Client: My target is the pilus assembly protein PilM from Acetobacteraceae, possibly just one domain of it: MEYSKKINFQPVKVNSKTVSSITVTLPTAVQFAKFVEAGKNKSDMDAMFELVSECSGETPLTIKNLWFFVVQDAFSFLTQAPGTSSEKATKTSSETGES

The starting antibody Fv, numbered sequentially along each chain, is: VH: QVQLVQSGAEVKKPGSSVKVSCKASGGSLRYQPVGWVRQAPGQGLEWVGSVMMMLNMGNYARKFQGRVTITADKSSNIAYMELTSLRFEDTAVYYCAREGQLISEQHPQQSSNTMDVWGQGTTVTVSS VL: QSALTQPPSASGSPGQSVTISCTGTYNENEDYESTSWYQQHAGKVPKLMIFEESIRPSGVPDRFSGSKSGNTASLTVSGLQAEDEADYYCSSYILETMAWVFGGGTKLTVL

Backbone model:
């Protein structure tokens, strides 16, 4: 199943286009490995921008021009890879024992 | 499975400073924020501030601005909270907590910022 | 600037349902301002019970449920048991300021 989050925000202008939302999808193993490797060769801020860029399909220039809370929210989502979550969350229900 | 272990209890005089540590074991905090929440005796939970571990970037509740510094050592997996100019009303248990977004297997698009893992707390007592 | 108001206490008998309210004064609710609920037994650390208004983490009994209507979130404990006696805190994460706010807490007594 593909895990994605859409983040809406007050519009920002990047070059000649206006951006008011981005959608990020959890990184593949390759995308996350590229991110880890980028942290060895670039600033942590730039590595974060690249991960968000890669997982949103937006250019790094666009990501760098977003409100910082948007980038931080996206990064927080992206660093919760399915294989690394410590807990599963379930919807409130009357059913027991399934976790 | 991440566990957060905090430094031991402190007894401090008014006007001094305290620095509390929060170390993760069984996992990494490198990419998550760490929040600090305090609870005075008989009182509720109060957010003090947080740090983005990866960036060592602190964000503080307005009440503590100018007296608190929250920092990260991502390579050692430790967050720190330092509170200066201590007052009697700073007597409290200080908790660290991992902030992050939980992802439901059933509803993966429903992510939410939470404090899902808490340290055991550090009692700071300010007395003369 | 957000503030969260909870009743200071609530009570119920075993087997009954109790609802604890959490009312915010924040008028602009962004789609991503989430409300979570924490349980704290005396002398213990807080435990996440509900996040994103209504979702239970794994391991939380299904008698705990949550909802939100307008700027009021609610935690409902059904089938009340003695071990549910604790303090309950609502909390919100304010996306634009990346800040947390907690309600004043509700002491739940099981009669």
């Amino acid at each position: 199943m593909e895990y994605s989050k859409k983040i809406n925000f007050q519009p920002v202008k990047v070059n000649s286009k206006t951006v008011s939302s981005i959608t990020v999808t959890l990184p593949t193993a390759v995308q996350f490995a590229k991110f880890v490797e980028a942290g060895k060769n670039k600033s942590d801020m730039d590595a974060m921008f690249e991960l968000v860029s890669e997982c949103s399909g937006e250019t790094p220039l666009t990501i760098k021009n977003l409100w910082f809370f948007v980038v931080q929210d996206a990064f927080s989502f992206l660093t919760q890879a399915p294989g690394t979550s410590s807990e599963k969350a379930t919807k409130t229900s009357s059913e027991t024992g399934e976790s | 499975q991440v566990q957060l272990v905090q430094s031991g209890a402190e007894v401090k005089k008014p006007g001094s400073s305290v620095k509390v540590s929060c170390k993760a074991s069984g996992g990494s905090l490198r990419y998550q924020p760490v929040g600090w929440v305090r609870q005075a005796p008989g009182q509720g939970l109060e957010w003090v501030g947080s740090v983005m571990m990866m960036l060592n970037m602190g964000n503080y509740a307005r009440k503590f601005q100018g007296r608190v510094t929250i920092t990260a050592d991502k390579s050692s997996n430790i967050a720190y909270m330092e509170l200066t100019s201590l007052r009697f009303e700073d007597t409290a248990v200080y908790y660290c907590a991992r902030e992050g977004q939980l992802i439901s297997e059933q509803h993966p698009q429903q992510s939410s910022n939470t404090m899902d893992v808490w340290g055991q707390g550090t009692t700071v007592t300010v007395s003369s | 600037q957000s503030a969260l108001t909870q009743p200071p206490s609530a009570s119920g008998s075993p087997g009954q349902s109790v609802t604890i309210s959490c009312t915010g004064t924040y008028n602009e609710n962004e789609d991503y301002e989430s409300t979570s609920w924490y349980q704290q037994h005396a002398g213990k650390v807080p435990k996440l019970m509900i996040f994103e208004e209504s979702i239970r983490p794994s391991g939380v009994p299904d008698r705990f449920s949550g909802s939100k209507s307008g700027n009021t979130a609610s935690l409902t404990v059904s089938g009340l048991q003695a071990e549910d006696e604790a303090d309950y805190y609502c909390s919100s994460y304010i996306l634009e300021t990346m800040a947390w706010v907690f309600g004043g807490g509700t002491k739940l007594t099981v009669l």

What is the site like?

Consultant: It is largely helical and rich in phenylalanine. The heavy chain covers target Phe32, Phe35, Phe68, Phe75 and Phe77, while the light chain reaches target Phe69. Target Lys5, Asp44, Gln72 and Asp73 offer polar partners. All structures and binding effects here come from computation, not measurement. Each mutant is compared with the parent, the best design so far.

Client: What happens with heavy-chain Met57 to Tyr and light-chain Asp31 to Asn?

Consultant: Predicted affinity increases, and both swaps carry forward. In CDR-H2, Tyr57 lies against target Phe68 as the methionine does, perhaps benefiting from ring-to-ring packing. Light-chain position 31 has no lasting target contact either way, but neither swap is tested alone.

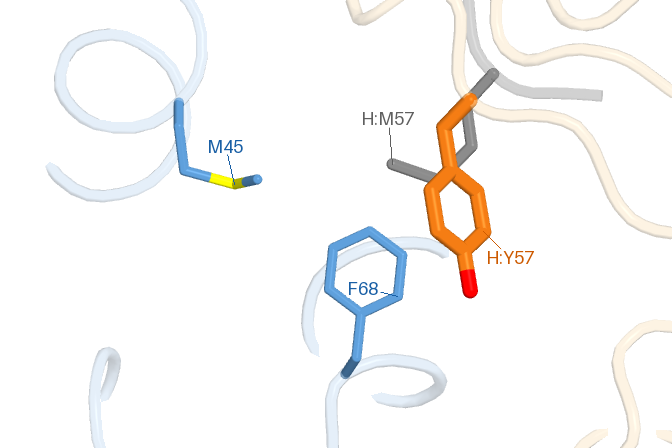
Heavy-chain Met57 to Tyr beside target Met45 and Phe68, with the old side chain gray, the new one orange and target residues blue. These views use one predicted model apiece and draw its polar contacts as dashes; the text follows the consensus of the predictions, so the two can differ.

Client: And heavy-chain Gly27 to Glu, Pro108 to Ile and Ser111 to Thr?

Consultant: This mutant scores far below the parent. In the parent's CDR-H3, Pro108 meets target Met1 and Tyr3 and shares a backbone hydrogen bond with target Ser4, while Ser111 touches target Phe77. The mutant cannot be placed reliably, so its contacts offer no explanation.

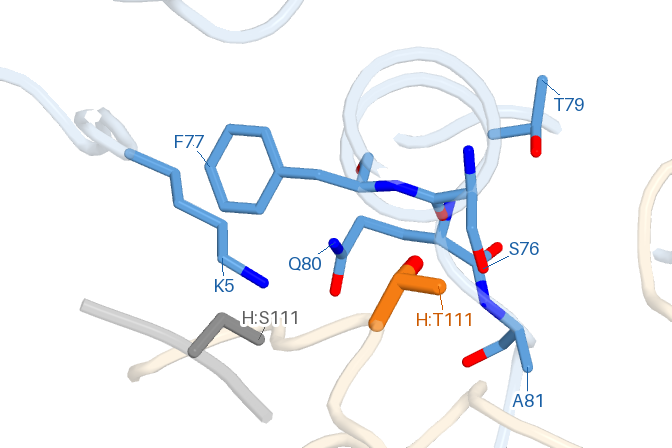
Heavy-chain Ser111 to Thr, overlaid on the parent's pose, near target Lys5, Phe77 and Gln80.

Client: What about heavy-chain Tyr31 to Val, Ile103 to Tyr and Asn113 to Val?

Consultant: Predicted affinity falls sharply. In CDR-H1, Val31 keeps target Phe75 and Thr79 but loses Phe32 and Phe35. Tyr103 keeps target Tyr3 but loses Leu26, Phe77 and Gln80, and Val113 gives up a hydrogen bond to target Asp73. Any of these losses could contribute.

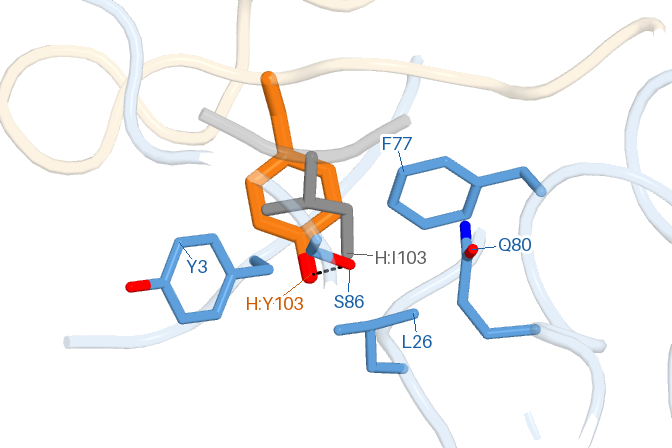
Heavy-chain Ile103 to Tyr among target Tyr3, Leu26, Phe77 and Gln80.

Client: How do light-chain Tyr93 to Leu and Leu95 to Tyr fare?

Consultant: Predicted affinity is about unchanged, so the parent stays. In CDR-L3, position 93 loses its hydrogen bond to target Gln72, while Tyr95 adds one to target Lys5 and retains Phe69 and Asp73. Gain and loss may cancel.

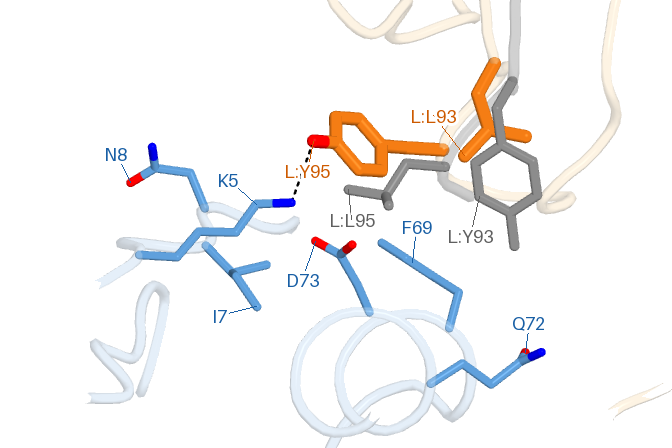
Light-chain Tyr93 to Leu and Leu95 to Tyr near target Lys5, Phe69, Gln72 and Asp73.

Client: And heavy-chain Met54 to Phe and Gln109 to His, with light-chain Glu33 to Pro?

Consultant: The modelled interaction gets stronger, making this the parent. Phe54 keeps target Phe35, Asp44 and Phe75, where a ring plausibly suits the aromatic neighbors. His109 preserves the hydrogen bond to target Ser4. Pro33 gives up a salt bridge to target Lys5 but removes a negative charge beside target Asp73. The credit cannot be divided among them.

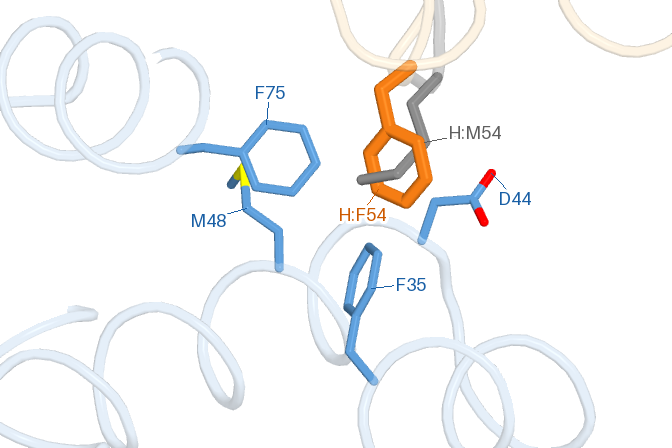
Heavy-chain Met54 to Phe among target Phe35, Asp44, Met48 and Phe75.

Client: What of heavy-chain Leu55 to Val and Ile103 to Val?

Consultant: It scores about level with the parent and is not kept. The shorter Val55 loses target Phe68, and Val103 loses target Phe77. The antibody shifts and heavy-chain Phe54 reaches target Met48, which may compensate.

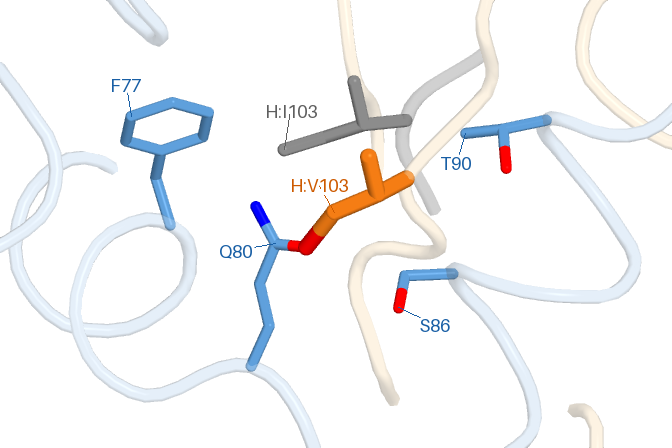
Heavy-chain Ile103 to Val near target Phe77 and Gln80.

Client: Heavy-chain Phe54 to His and Ser104 to Pro, plus light-chain Leu95 to Tyr?

Consultant: That is predicted to bind worse. His54 keeps target Phe75 and gains Met48 but leaves Phe35 and Asp44; a smaller, more polar ring may suit this oily patch less. Pro104 only grazes the target, and Tyr95 keeps leucine's partners.

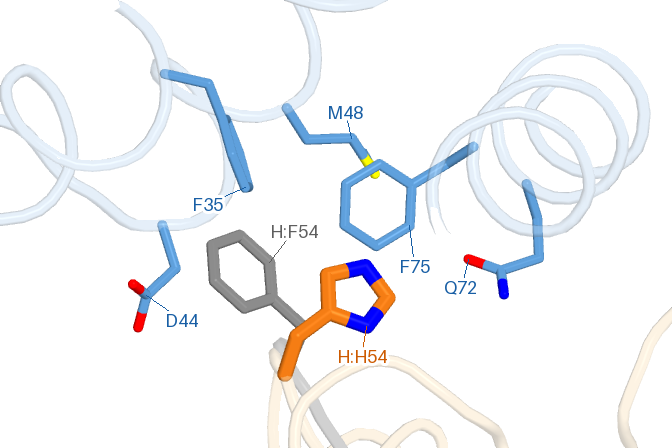
Heavy-chain Phe54 to His among target Phe35, Asp44, Met48 and Phe75.

Client: How about light-chain Glu96 to Met and Met98 to Gln?

Consultant: Predicted affinity holds roughly steady, and the parent stays. Either residue at 96 rests against target Phe69. Gln98 loses target Phe68 but hydrogen-bonds to target Gln72, possibly an even trade of packing for a polar contact.

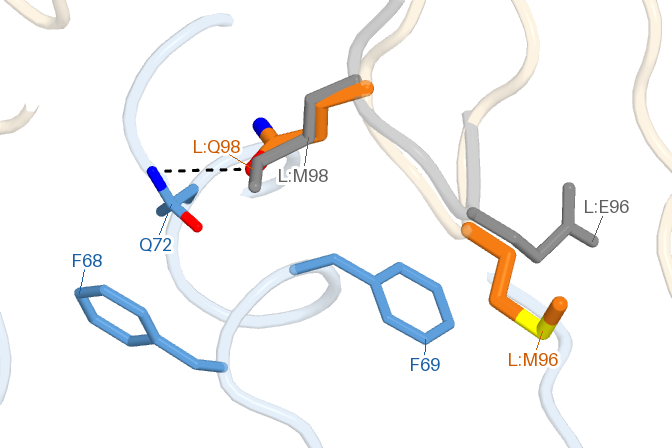
Light-chain Glu96 to Met and Met98 to Gln beside target Phe68, Phe69 and Gln72.

Client: What about heavy-chain Tyr31 to Gln with light-chain Ile55 to Phe and Ser58 to Asp?

Consultant: The modelled interaction gets much weaker. Gln31 loses target Phe32, Phe35 and the backbone hydrogen bond to target Thr79. The light-chain swaps add contacts with target Glu87, Lys88 and Lys91, apparently too little to make up for that.

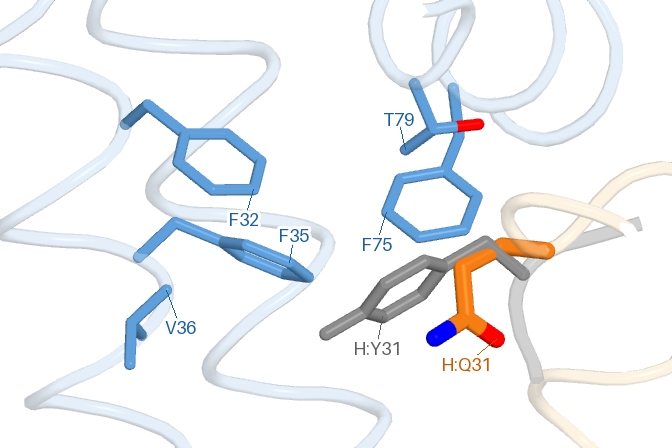
Heavy-chain Tyr31 to Gln among target Phe32, Phe35, Phe75 and Thr79.

Client: And heavy-chain Phe54 to Tyr and Pro108 to Phe?

Consultant: Predicted affinity decreases. Tyr54 touches the same residues as phenylalanine, and Phe108 settles against target Met1, so the direct contacts don't explain it. The added hydroxyl may be unwelcome in an oily patch, or the cost may come from a shift in which heavy-chain His109 loses its hydrogen bond to target Ser4.

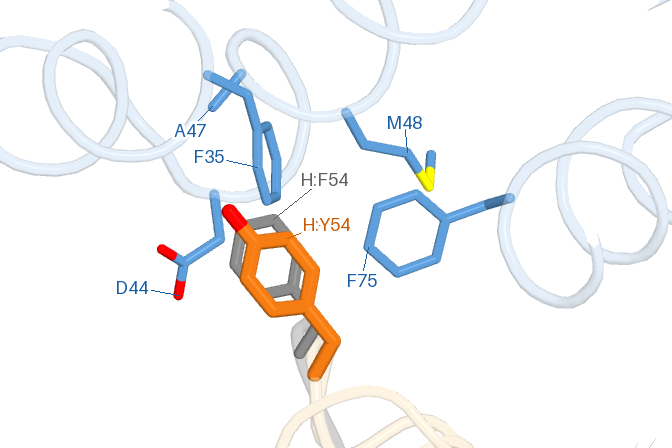
Heavy-chain Phe54 to Tyr among target Phe35, Asp44, Met48 and Phe75.

Client: What comes of heavy-chain Tyr31 to Ser and Gln106 to Met, with light-chain Met98 to Ser?

Consultant: It scores below the parent. Ser31 only brushes target Phe75 and Thr79, and Ser98 hardly reaches target Phe69 and Gln72. Both serines look too short to fill the vacated space, though Met106 picks up target Thr92.

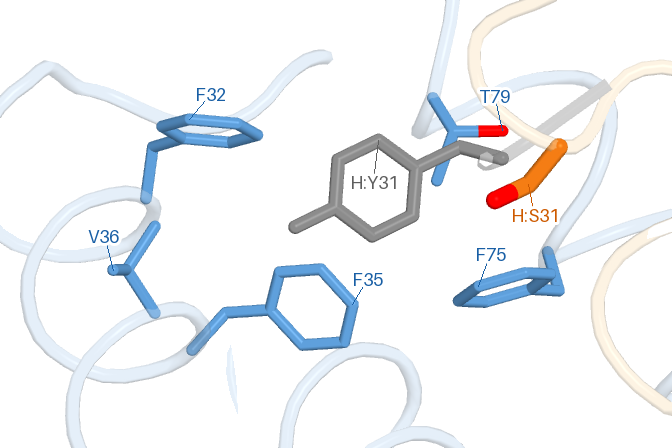
Heavy-chain Tyr31 to Ser near target Phe32, Phe35, Phe75 and Thr79.

Client: Heavy-chain Tyr31 to Asn and Glu105 to Asp?

Consultant: Predicted affinity falls. Position 105 exchanges a like-charge encounter with target Glu2 for a hydrogen bond to target Tyr3, which looks helpful. But Asn31 retains only a faint touch on target Phe75 and Thr79, and the missing aromatic packing probably counts for more.

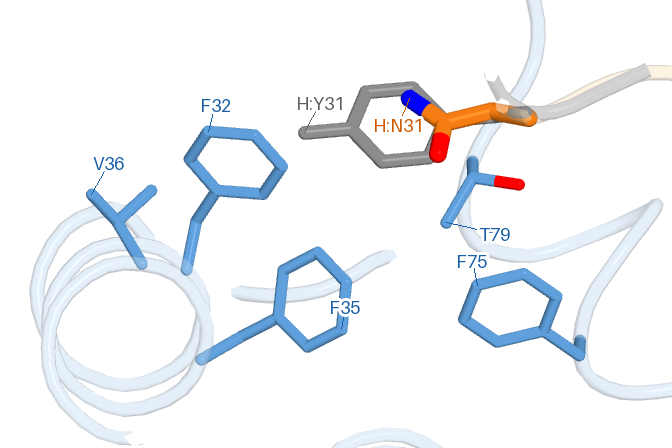
Heavy-chain Tyr31 to Asn near target Phe32, Phe35, Phe75 and Thr79.

Client: How do heavy-chain Tyr31 to Pro and Leu55 to Ile fare with light-chain Leu95 to Arg?

Consultant: The mutant is predicted to bind worse. Pro31 touches only target Thr79, leaving the phenylalanines, while Ile55 keeps all of leucine's partners. Arg95 holds target Phe69 and hydrogen-bonds to the backbone of target Asn8, but leaves Asp73. Losing the tyrosine ring is again a likely cause.

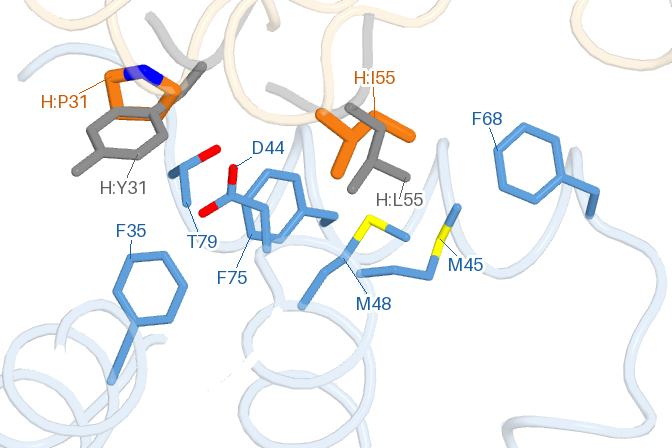
Heavy-chain Tyr31 to Pro and Leu55 to Ile with target Phe35, Met45, Met48, Phe68, Phe75 and Thr79.

Client: And heavy-chain Tyr31 to Ser with Glu105 to Trp?

Consultant: Predicted affinity decreases steeply. Ser31 keeps the backbone hydrogen bond to target Thr79 but none of the phenylalanine contacts, suggesting that this bond cannot stand in for the ring. Trp105 lies against target Thr90 and may carry a cost of its own.

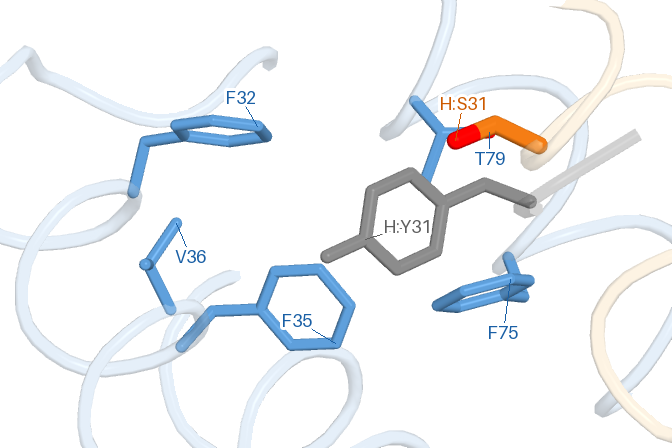
Heavy-chain Tyr31 to Ser with target Phe32, Phe35, Val36, Phe75 and Thr79.

Client: What about heavy-chain Ser111 to Leu, with light-chain Ser58 to Gln and Leu95 to Lys?

Consultant: The modelled interaction gets weaker. Lys95 forms a salt bridge with target Asp73, but sits near the positive target Lys5 and loses Phe69. Leu111 keeps target Phe77 and trades Lys5 for Gln80, while Gln58 stays clear of the target. Heavy-chain Gln101 also loses its hydrogen bond to target Lys5, so the swaps may disturb this polar cluster.

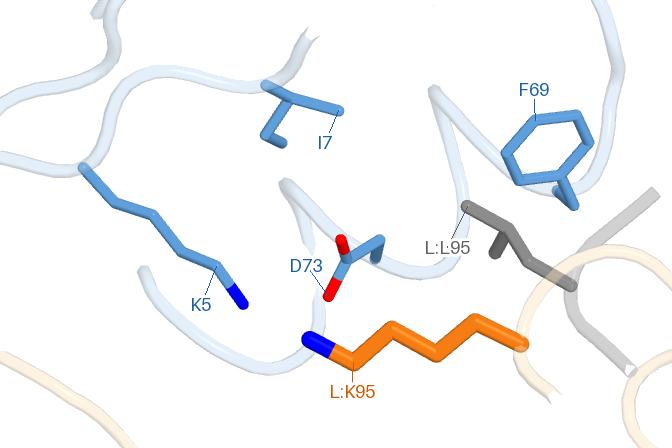
Light-chain Leu95 to Lys near target Lys5, Ile7, Phe69 and Asp73.

Client: Heavy-chain Tyr31 to Gln and Pro108 to Arg, plus light-chain Leu95 to Gln?

Consultant: That scores far below the parent. Gln31 holds only target Phe75, and Arg108 just skims target Glu2. Gln95 keeps target Phe69 and hydrogen-bonds to Asp73, but heavy-chain Gln32 and His109 lose hydrogen bonds as the antibody moves. The result fits the other mutants lacking heavy-chain Tyr31.

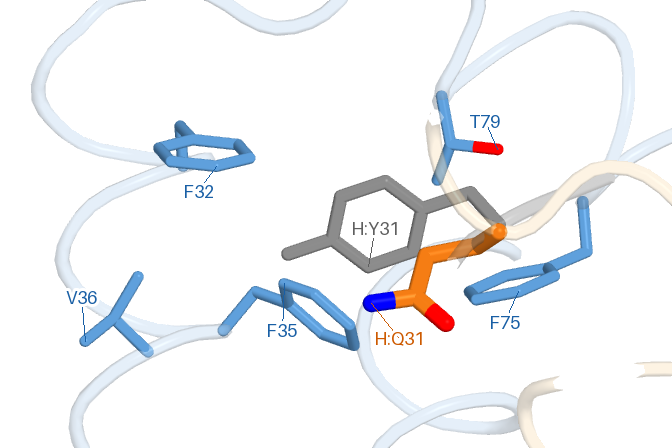
Heavy-chain Tyr31 to Gln with target Phe32, Phe35, Val36, Phe75 and Thr79.

Client: What happens with heavy-chain Ser111 to Asp and light-chain Glu96 to Pro?

Consultant: It is predicted to bind much worse. Asp111 gains a salt bridge to target Lys5, but loses Phe77 and brings a negative charge close to target Asp73. Pro96 still meets target Phe69, yet may distort its loop, since light-chain Leu95 loses target Asp73 and light-chain Met98 loses target Phe68.

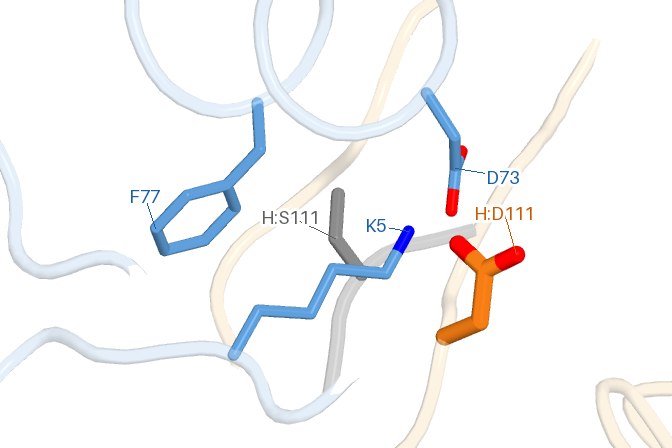
Heavy-chain Ser111 to Asp beside target Lys5, Asp73 and Phe77.

Client: And heavy-chain Gly100 to Ser and Asn113 to Pro, with light-chain Met98 to Gln?

Consultant: Predicted affinity rises, and this becomes the parent. Ser100 and Pro113 only graze target Gln80 and Asp73, respectively, while Gln98 again trades target Phe68 for a hydrogen bond to Gln72. Elsewhere, light-chain Tyr32 gains hydrogen bonds to both target Lys5 and Asp73. The earlier Gln98 mutant scores level, so the heavy-chain swaps may help by shaping CDR-H3, though nothing isolates them.

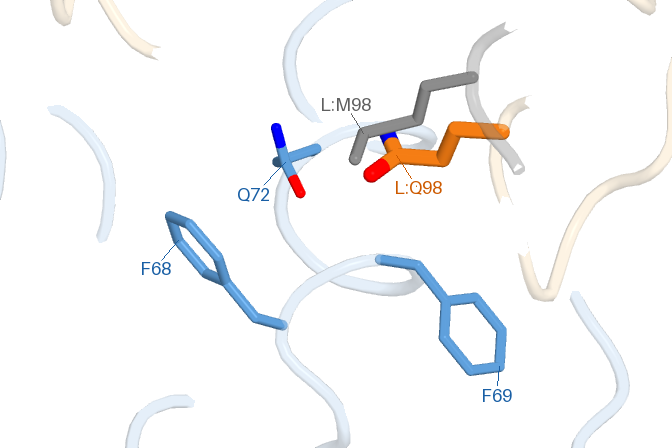
Light-chain Met98 to Gln beside target Phe68, Phe69 and Gln72.

Client: Which design is best overall?

Consultant: That last mutant, which is predicted to bind far better than the start, with a confidently modelled interface. It carries heavy-chain Phe54, Tyr57, Ser100, His109 and Pro113, and light-chain Asn31, Pro33 and Gln98: VH: QVQLVQSGAEVKKPGSSVKVSCKASGGSLRYQPVGWVRQAPGQGLEWVGSVMMFLNYGNYARKFQGRVTITADKSSNIAYMELTSLRFEDTAVYYCARESQLISEQHPHQSSPTMDVWGQGTTVTVSS VL: QSALTQPPSASGSPGQSVTISCTGTYNENENYPSTSWYQQHAGKVPKLMIFEESIRPSGVPDRFSGSKSGNTASLTVSGLQAEDEADYYCSSYILETQAWVFGGGTKLTVL

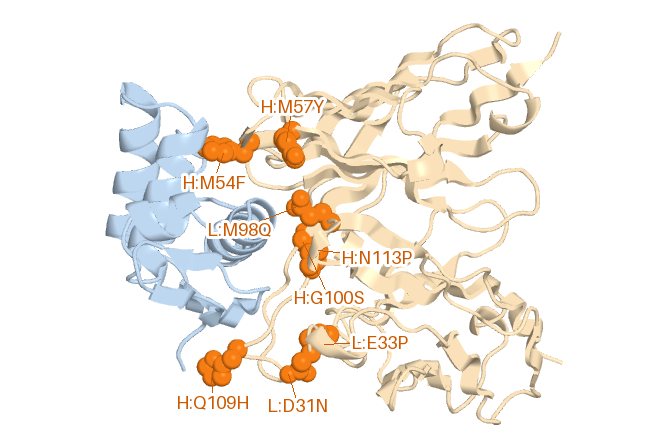
The whole final complex, with the target pale blue, the antibody pale orange and side chains that differ from the start as orange spheres.

Client: So what does this target want from a binder?

Consultant: The predictions favor rings against its phenylalanines. The clearest case is heavy-chain Tyr31 on target Phe32, Phe35 and Phe75: every mutant replacing it scores lower, though each carries other swaps. They also favor designs with heavy-chain Phe54 on target Phe35 and Phe75, Tyr57 on target Phe68, and aliphatic side chains at heavy-chain 55 and 103 and light-chain 95.

Around target Lys5 and Asp73, they favor neutral hydrogen-bonding residues, namely heavy-chain Gln101, a small heavy-chain Ser111 and light-chain Tyr32. Light-chain 98 appears to accept Met or Gln beside target Gln72.

Going by these mostly combined swaps, avoid shrinking heavy-chain 31, putting a more polar ring at heavy-chain 54, or replacing heavy-chain Pro108 or Ser111. Be wary too of charges beside target Lys5 and Asp73, where attracting one is likely to mean repelling the other.